# Designing a minibinder for an OmpA family protein

The target is an OmpA family protein from Acetobacteraceae, possibly a single domain of it: AVSITVTFPSGSANLTPQAEARLAPLGRALSSADLAPFRFRIEGHTDSVGAASMNMALSERRAAAVRDYLIRQYGVDGARLEAVGLGQTRLLVPTGDGVNEPRNRRVQVINLDG

The starting minibinder has 89 residues: QEYIEFDLDLDNYEEISDKFIVLYLILTGKIQKAFEEDPDISPKEAELYYKSAYKFLKENVDKLSVKSIKEGDFDELLEKVIKEAKKNQ

A model of the two together, with the target as the first chain:
Amino acid sequence: AVSITVTFPSGSANLTPQAEARLAPLGRALSSADLAPFRFRIEGHTDSVGAASMNMALSERRAAAVRDYLIRQYGVDGARLEAVGLGQTRLLVPTGDGVNEPRNRRVQVINLDG
Amino acid sequence: QEYIEFDLDLDNYEEISDKFIVLYLILTGKIQKAFEEDPDISPKEAELYYKSAYKFLKENVDKLSVKSIKEGDFDELLEKVIKEAKKNQ
Repeated sequence: AVSITVTFPSGSANLTPQAEARLAPLGRALSSADLAPFRFRIEGHTDSVGAASMNMALSERRAAAVRDYLIRQYGVDGARLEAVGLGQTRLLVPTGDGVNEPRNRRVQVINLDG
Repeated sequence: QEYIEFDLDLDNYEEISDKFIVLYLILTGKIQKAFEEDPDISPKEAELYYKSAYKFLKENVDKLSVKSIKEGDFDELLEKVIKEAKKNQ
């Protein structure tokens, strides 16, 4: 998978200009003819700070925002992209509860059709 | 649930090319499919395959082409990555 640390304002799913810039190499890759036959999942993830149910909902909205941006900005066919939020259930860096870890606040892109 | 993938963090890799991202997504897709089809592959082996794929591409991306991967050389490369990963267990 490809992981991208995507910065969002607190409690928000609005992409910042920094997040949009970080998505550009991925957007160009996903819109390329070489990847056109493949479907991908956009997974949202949080760190362990805050309520798990709130993080699940937040990660779902953030994954959808990234998916929608890739469709709008790079012309990726929406049928090729699914968005899923996993909240704090799949920490990349294993931490305890309530730990602010930027590496866990990420979006992962998974090739579904390998 | 166990981690079965190597984290490619685009924020820490200034020279990651569009070609590298394309090849990595294709290669890791094939690795993921192999895990789904072979229940004997452990999560630890899966992680090693992803790490080996990343290393292979980092060392060879300039020598590879998307065309050569599409024309069938990719399955041979995948077998080499898997074989190398098993040696390092």

The site includes the target's first strand, Ala1 to Thr7, and a helical stretch from Arg22 to Leu35, with Phe38, Phe40 and Asn111 nearby. The binder meets it mainly with a strand, the following loop and its first helix. Below, target residues are labelled as such, and all others belong to the binder.

All structures and effects on binding are computed, not measured. Each candidate is compared with its parent, the best design so far.

## The loops and helices

What does Tyr3Trp/Leu10Arg do in the loops flanking the binder's strand? Its predicted effect is neutral, and the parent stays. Tyr3 only grazes target Arg90, and Trp3 finds no lasting partner. Arg10 gives up leucine's packing against target Val2 and Ile4 and sits near the like charge of target Arg103. New hydrogen bonds from Phe6 and Asp9 to the target strand may compensate.

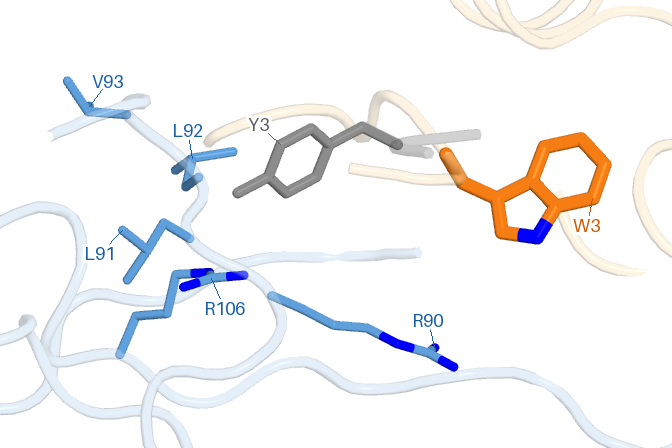
Tyr3Trp near target Arg90 and Leu92, with the old side chain gray, the new one orange and target residues blue. The close-ups each come from a single predicted structure, whose polar contacts are dashed; the text goes by what most predictions agree on, which may be fewer bonds.

How about Leu10Asn/Leu25Ala, in the loop and first helix? The predicted effect is negative. Asn10 merely brushes target Thr5. Leu25 lies against target Val2 and Phe40, whereas Ala25 touches only target Leu35. Both substitutions remove hydrophobic contact, so either could be responsible.

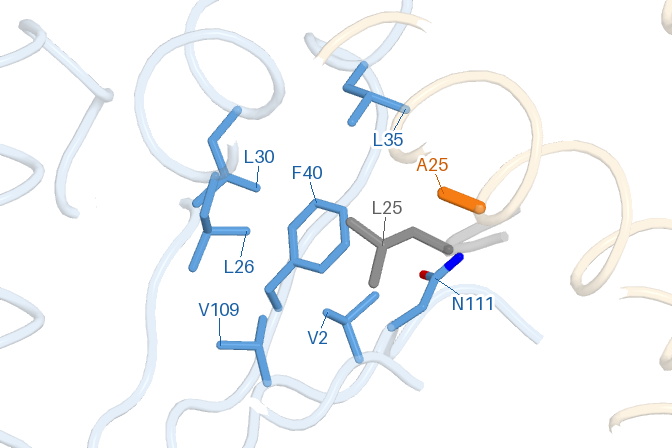
Leu25Ala among target Val2, Leu35 and Phe40.

Does Glu5Asp/Leu10Gln/Val66Thr make a difference? The prediction is essentially unchanged, as is the parent. On the strand, Asp5 keeps a hydrogen bond to target Gln108; in the third helix, Thr66 adds one to target Asp34. Gln10 has no stable contact. This parent seems to tolerate losing Leu10, which casts suspicion on Leu25Ala in the previous candidate.

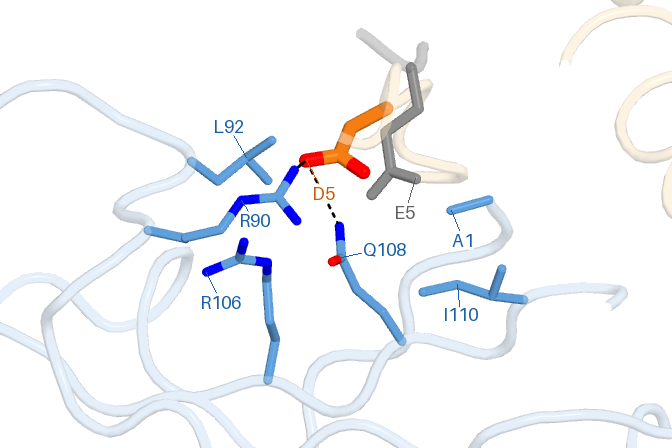
Glu5Asp beside target Ala1, Leu92 and Gln108.

## Along the strand

What follows from Ile4Gly/Asp9Asn/Ile31Leu? The predicted effect is positive, and this candidate becomes the parent. Unlike Ile4, Gly4 forms a backbone hydrogen bond with target Ala1. Asn9 rests against target Thr5, where Asp9 only skimmed target Ser3, and helix position 31 stays out of contact. Phe6 gains a backbone bond to target Ser3. Glycine's flexibility may help the strands pair, though no substitution is tested alone.

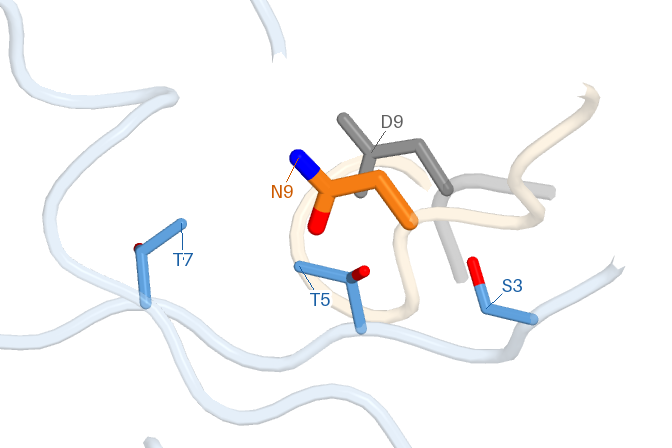
Asp9Asn alongside target Ser3, Thr5 and Thr7.

How does the new parent respond to Leu8Glu/Val66Ala? Negatively, in the prediction. Leu8 lies against target Ile4 and makes backbone bonds with target Ser3 and Thr5; Glu8 keeps only the first of those bonds. The binder shifts and loses its bonds to target Ala1. Since Ala66 still touches target Asp34, a charge placed at a hydrophobic contact is the likelier cause.

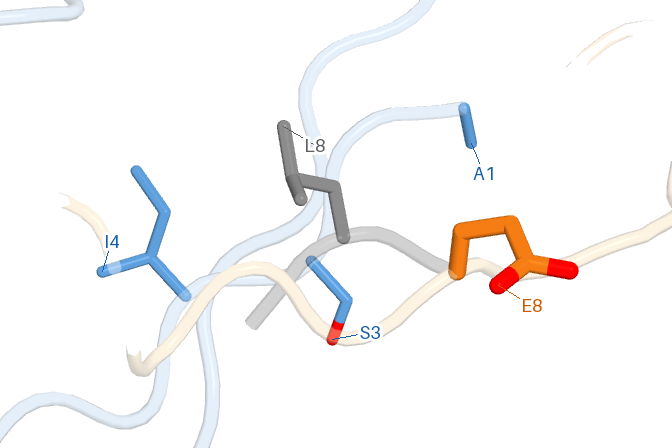
Leu8Glu with target Ala1, Ser3 and Ile4.

And Leu8Gln/Leu10Phe? Here too the predicted effect is negative. Gln8 hardly reaches target Ser3. In this parent Leu10 nestles among target Ile4, Arg22, Leu23 and Leu26, but Phe10 meets target Val2 instead as the binder moves. Polarity at position 8, a bulky ring at 10, or both may unsettle the pairing.

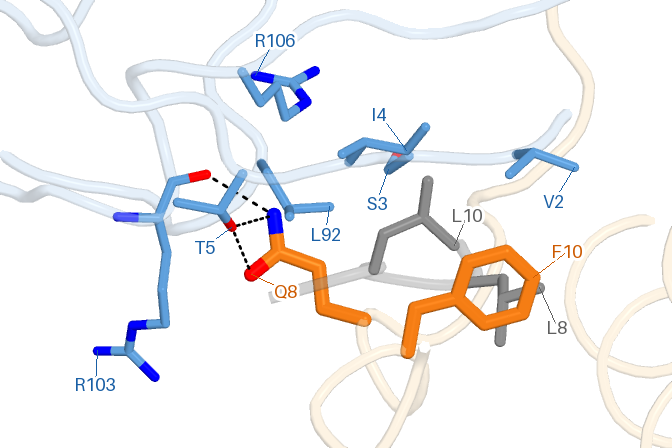
Leu10Phe and Leu8Gln by target Val2, Ser3, Ile4 and Thr5.

## The first helix and the strand's edges

What happens with Glu5Pro/Asp18Glu/Leu25Phe? The predicted effect is neutral, so none is carried forward. Pro5 loses the hydrogen bond to target Ala1. On the helix, Glu18 preserves the salt bridge to target Arg28, and Phe25 still covers target Ile4 and Phe40 while adding target Leu35. Conserving charge and hydrophobic character plausibly explains the tolerance.

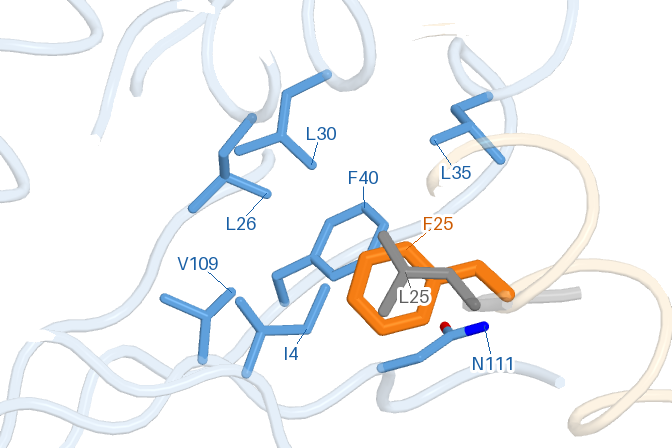
Leu25Phe among target Ile4, Leu35, Phe40 and Asn111.

Where does Phe6Val/Asp11Asn lead? To a negative predicted effect. Val6 lacks Phe6's backbone bonds to target Ala1 and Ser3, and loop residue 11 moves its hydrogen bonding from target Thr7 to target Thr5. Valine usually suits strands, yet pairing here apparently takes more than that preference.

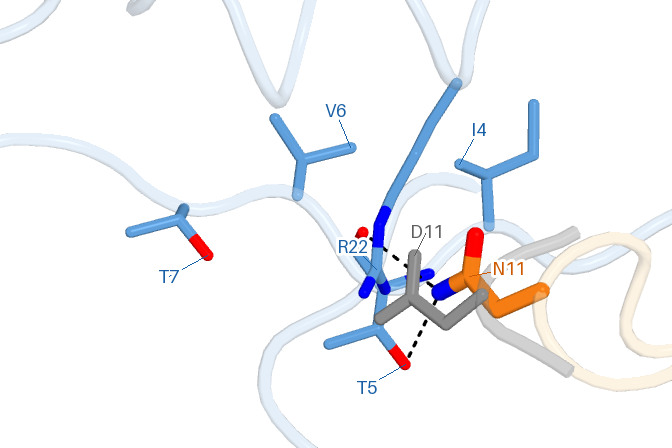
Asp11Asn near target Thr5, Thr7 and Arg22.

What if two glycines are replaced, in Gly4Met/Gly29Tyr? The predicted effect is strongly negative. Met4 loses the backbone bond to target Ala1. On the helix, Tyr29 presses against target Asn111 and Asp113, a region glycine only grazed. The binder shifts, and Leu8 loses its bond to target Thr5. Either position may need glycine's small size.

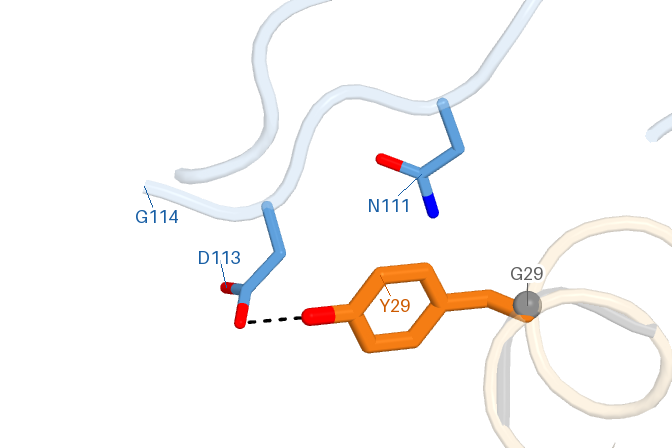
Gly29Tyr facing target Asn111, Asp113 and Gly114.

How does Gly29Leu/Tyr50Lys compare with the parent? It has a negative predicted effect. Leu29 gains little contact for its bulk, while Lys50, in the second helix, loses tyrosine's packing against target Val2. Uncovering that hydrophobic residue may contribute, as may the lost hydrogen bonds of Glu5 and Asp7.

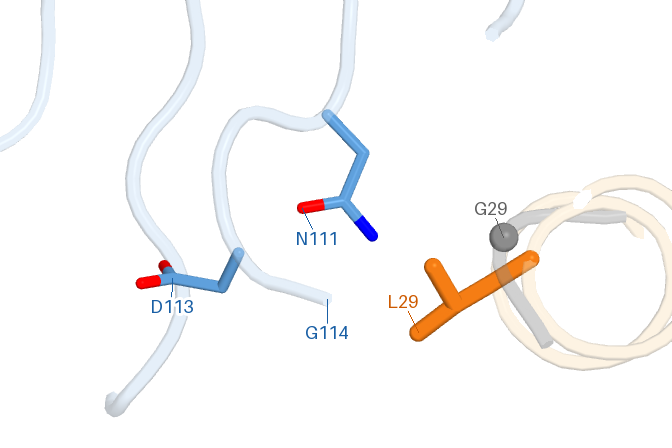
Gly29Leu opposite target Asn111, Asp113 and Gly114.

## The middle of the strand and the following loop

What comes of Asp7Ser/Glu14Pro? The predicted effect is strongly positive, making this the new parent. Ser7 retains aspartate's hydrogen bonds to target Ser3 and Thr5 and adds one to the backbone of target Ser3. Pro14 settles against target Arg22, which Glu14 scarcely touched. A small hydroxyl may fit the paired strands better, and proline may stiffen the loop, but their contributions cannot be separated.

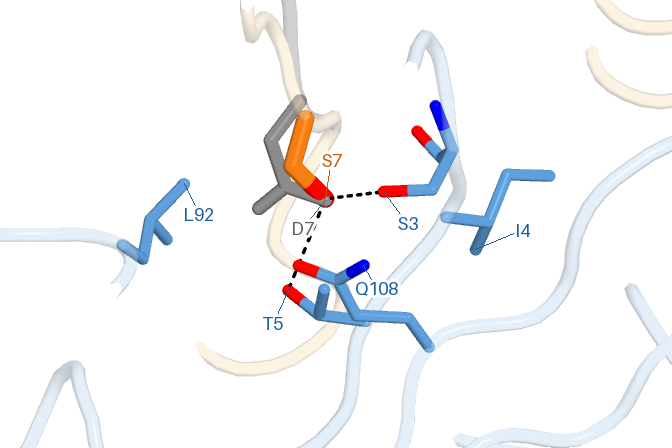
Asp7Ser beside target Ser3, Thr5 and Leu92.

What does Ser7Thr/Leu8Pro/Leu25Phe do to that arrangement? A large negative effect is predicted. Thr7 trades serine's hydrogen bonds for packing, Pro8 loses target Ile4 and Thr5, and Phe25 meets target Val2 rather than target Ile4 as the binder shifts. Phe25 was tolerated earlier, so proline, which lacks the backbone NH used in strand pairing, is a likelier suspect.

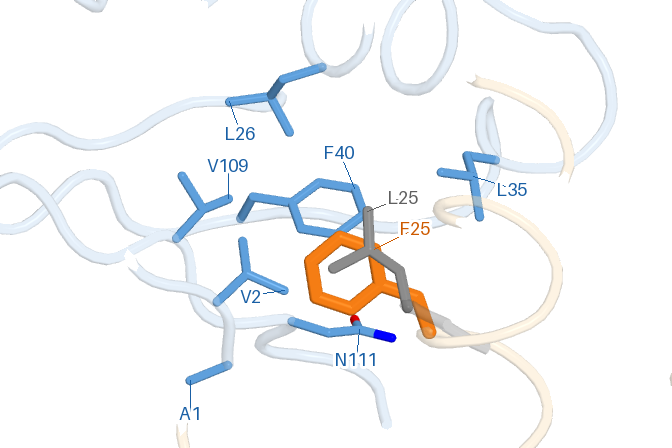
Leu25Phe with target Val2, Leu35, Phe40 and Asn111.

How does Leu10Met/Ile21Met/Lys33Pro fare? Its predicted effect is negative. Met10 keeps the backbone bond to target Thr5 but loses target Leu23 and Leu26, suggesting that branched leucine fits better. Met21 keeps its helix contacts and adds target Ile4. Pro33 gives up only a faint touch on target Gly114, though it could also disturb the first helix.

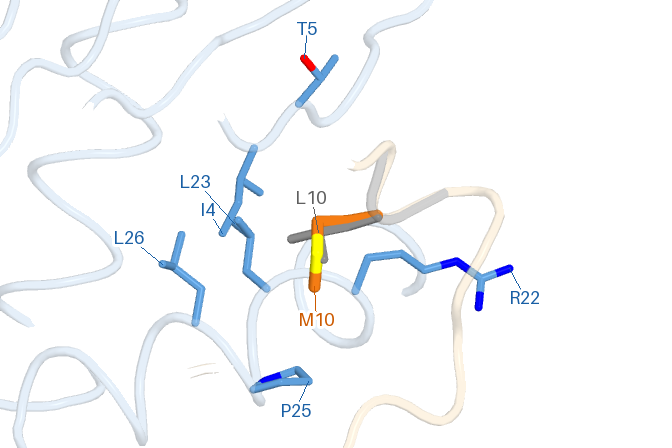
Leu10Met among target Ile4, Arg22, Leu23 and Leu26.

And what of Leu8Pro/Ile26Leu/Gly29Arg? The prediction is strongly negative. Pro8 loses the backbone bond to target Ser3 and the packing against target Ile4, while Leu10 withdraws from target Leu23 and Leu26. The binder's Leu26 preserves isoleucine's contacts with target Leu35 and Phe38, and Arg29 only skims the target's last residues. Proline is again suspect, although bulk at 29 may contribute.

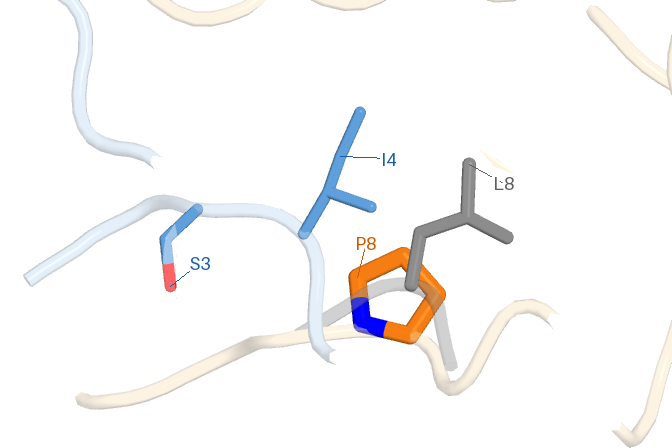
Leu8Pro next to target Ser3 and Ile4.

## The start of the first helix

What is the result of Ser7Thr/Asp18Ala? The predicted effect is negative. Thr7 still bonds to target Ser3 but loses serine's other hydrogen bonds, perhaps through crowding by its extra methyl group. Ala18 maintains the packing yet cannot form the salt bridge to target Arg28. Either polar loss could matter.

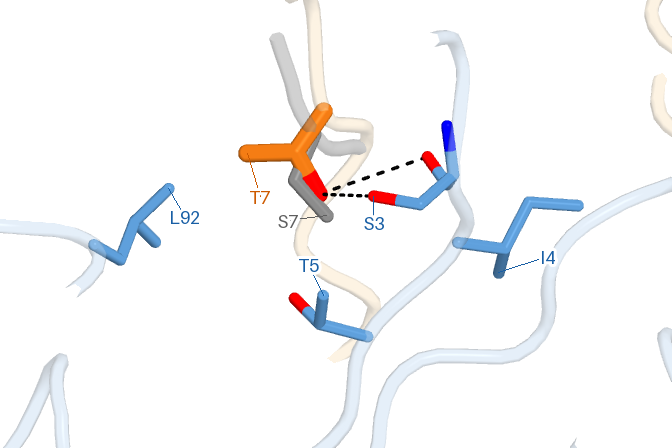
Ser7Thr alongside target Ser3 and Thr5.

What do the smaller side chains of Glu5Ser/Asp18Ala/Ile21Val bring? A negative predicted effect. Ser5 and Ala18 forfeit salt bridges to target Arg90 and Arg28, respectively. Val21 still touches target Pro25, Leu26 and Ala29, so the missing charges offer the more likely explanation.

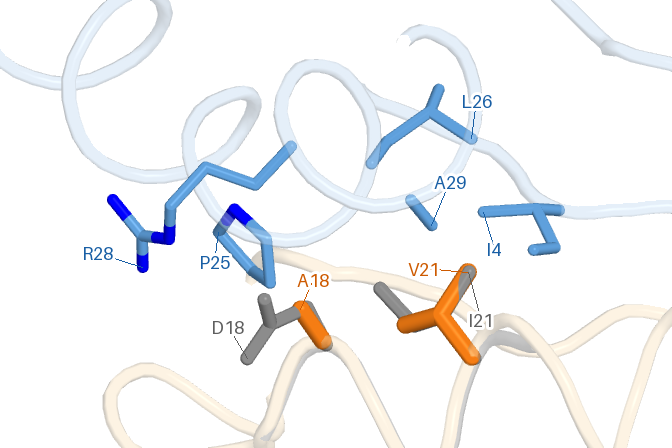
Ile21Val and Asp18Ala near target Pro25, Leu26, Arg28 and Ala29.

## The whole interface

The best design carries Ile4Gly/Asp7Ser/Asp9Asn/Glu14Pro/Ile31Leu. Its interface is confidently modelled, and the predicted effect relative to the start is strongly positive.

Its sequence is: QEYGEFSLNLDNYPEISDKFIVLYLILTGKLQKAFEEDPDISPKEAELYYKSAYKFLKENVDKLSVKSIKEGDFDELLEKVIKEAKKNQ

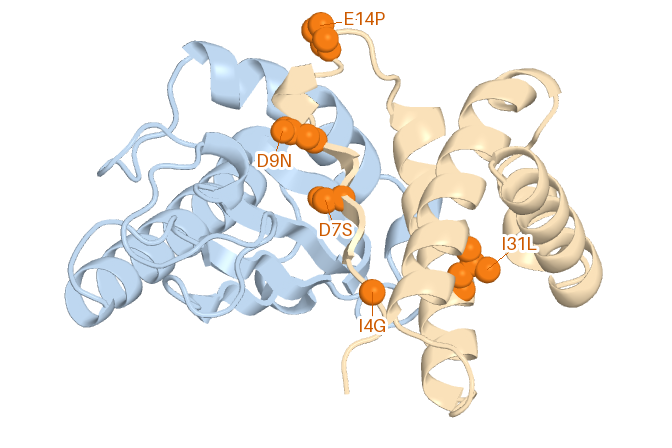
The final complex, with the target pale blue, the binder pale orange and side chains that differ from the start as orange spheres.

So what does this target want? The predictions favor a binder strand paired with target Ala1, Ser3 and Thr5 through the backbones of Gly4, Phe6, Leu8 and Leu10, supported by a small hydroxyl at 7 and proline at 14. They favor leucines at 8 and 10 around target Ile4, and hydrophobic side chains at 21, 22, 25 and 26 over the target's helical stretch and phenylalanines. An acid at 18 suits target Arg28, while the acid at 5 appears more replaceable.

Because substitutions always come in groups, the cautions are inferences too. The predictions disfavor proline or polar residues at 8, threonine at 7, bulk at 29, alanine at 18 or 25, and replacing Leu10 once it is seated against the target helix. A salt bridge from Asp11 to target Arg22 returns in several losing candidates, suggesting that an extra charge pair does not make up for lost strand pairing and hydrophobic packing.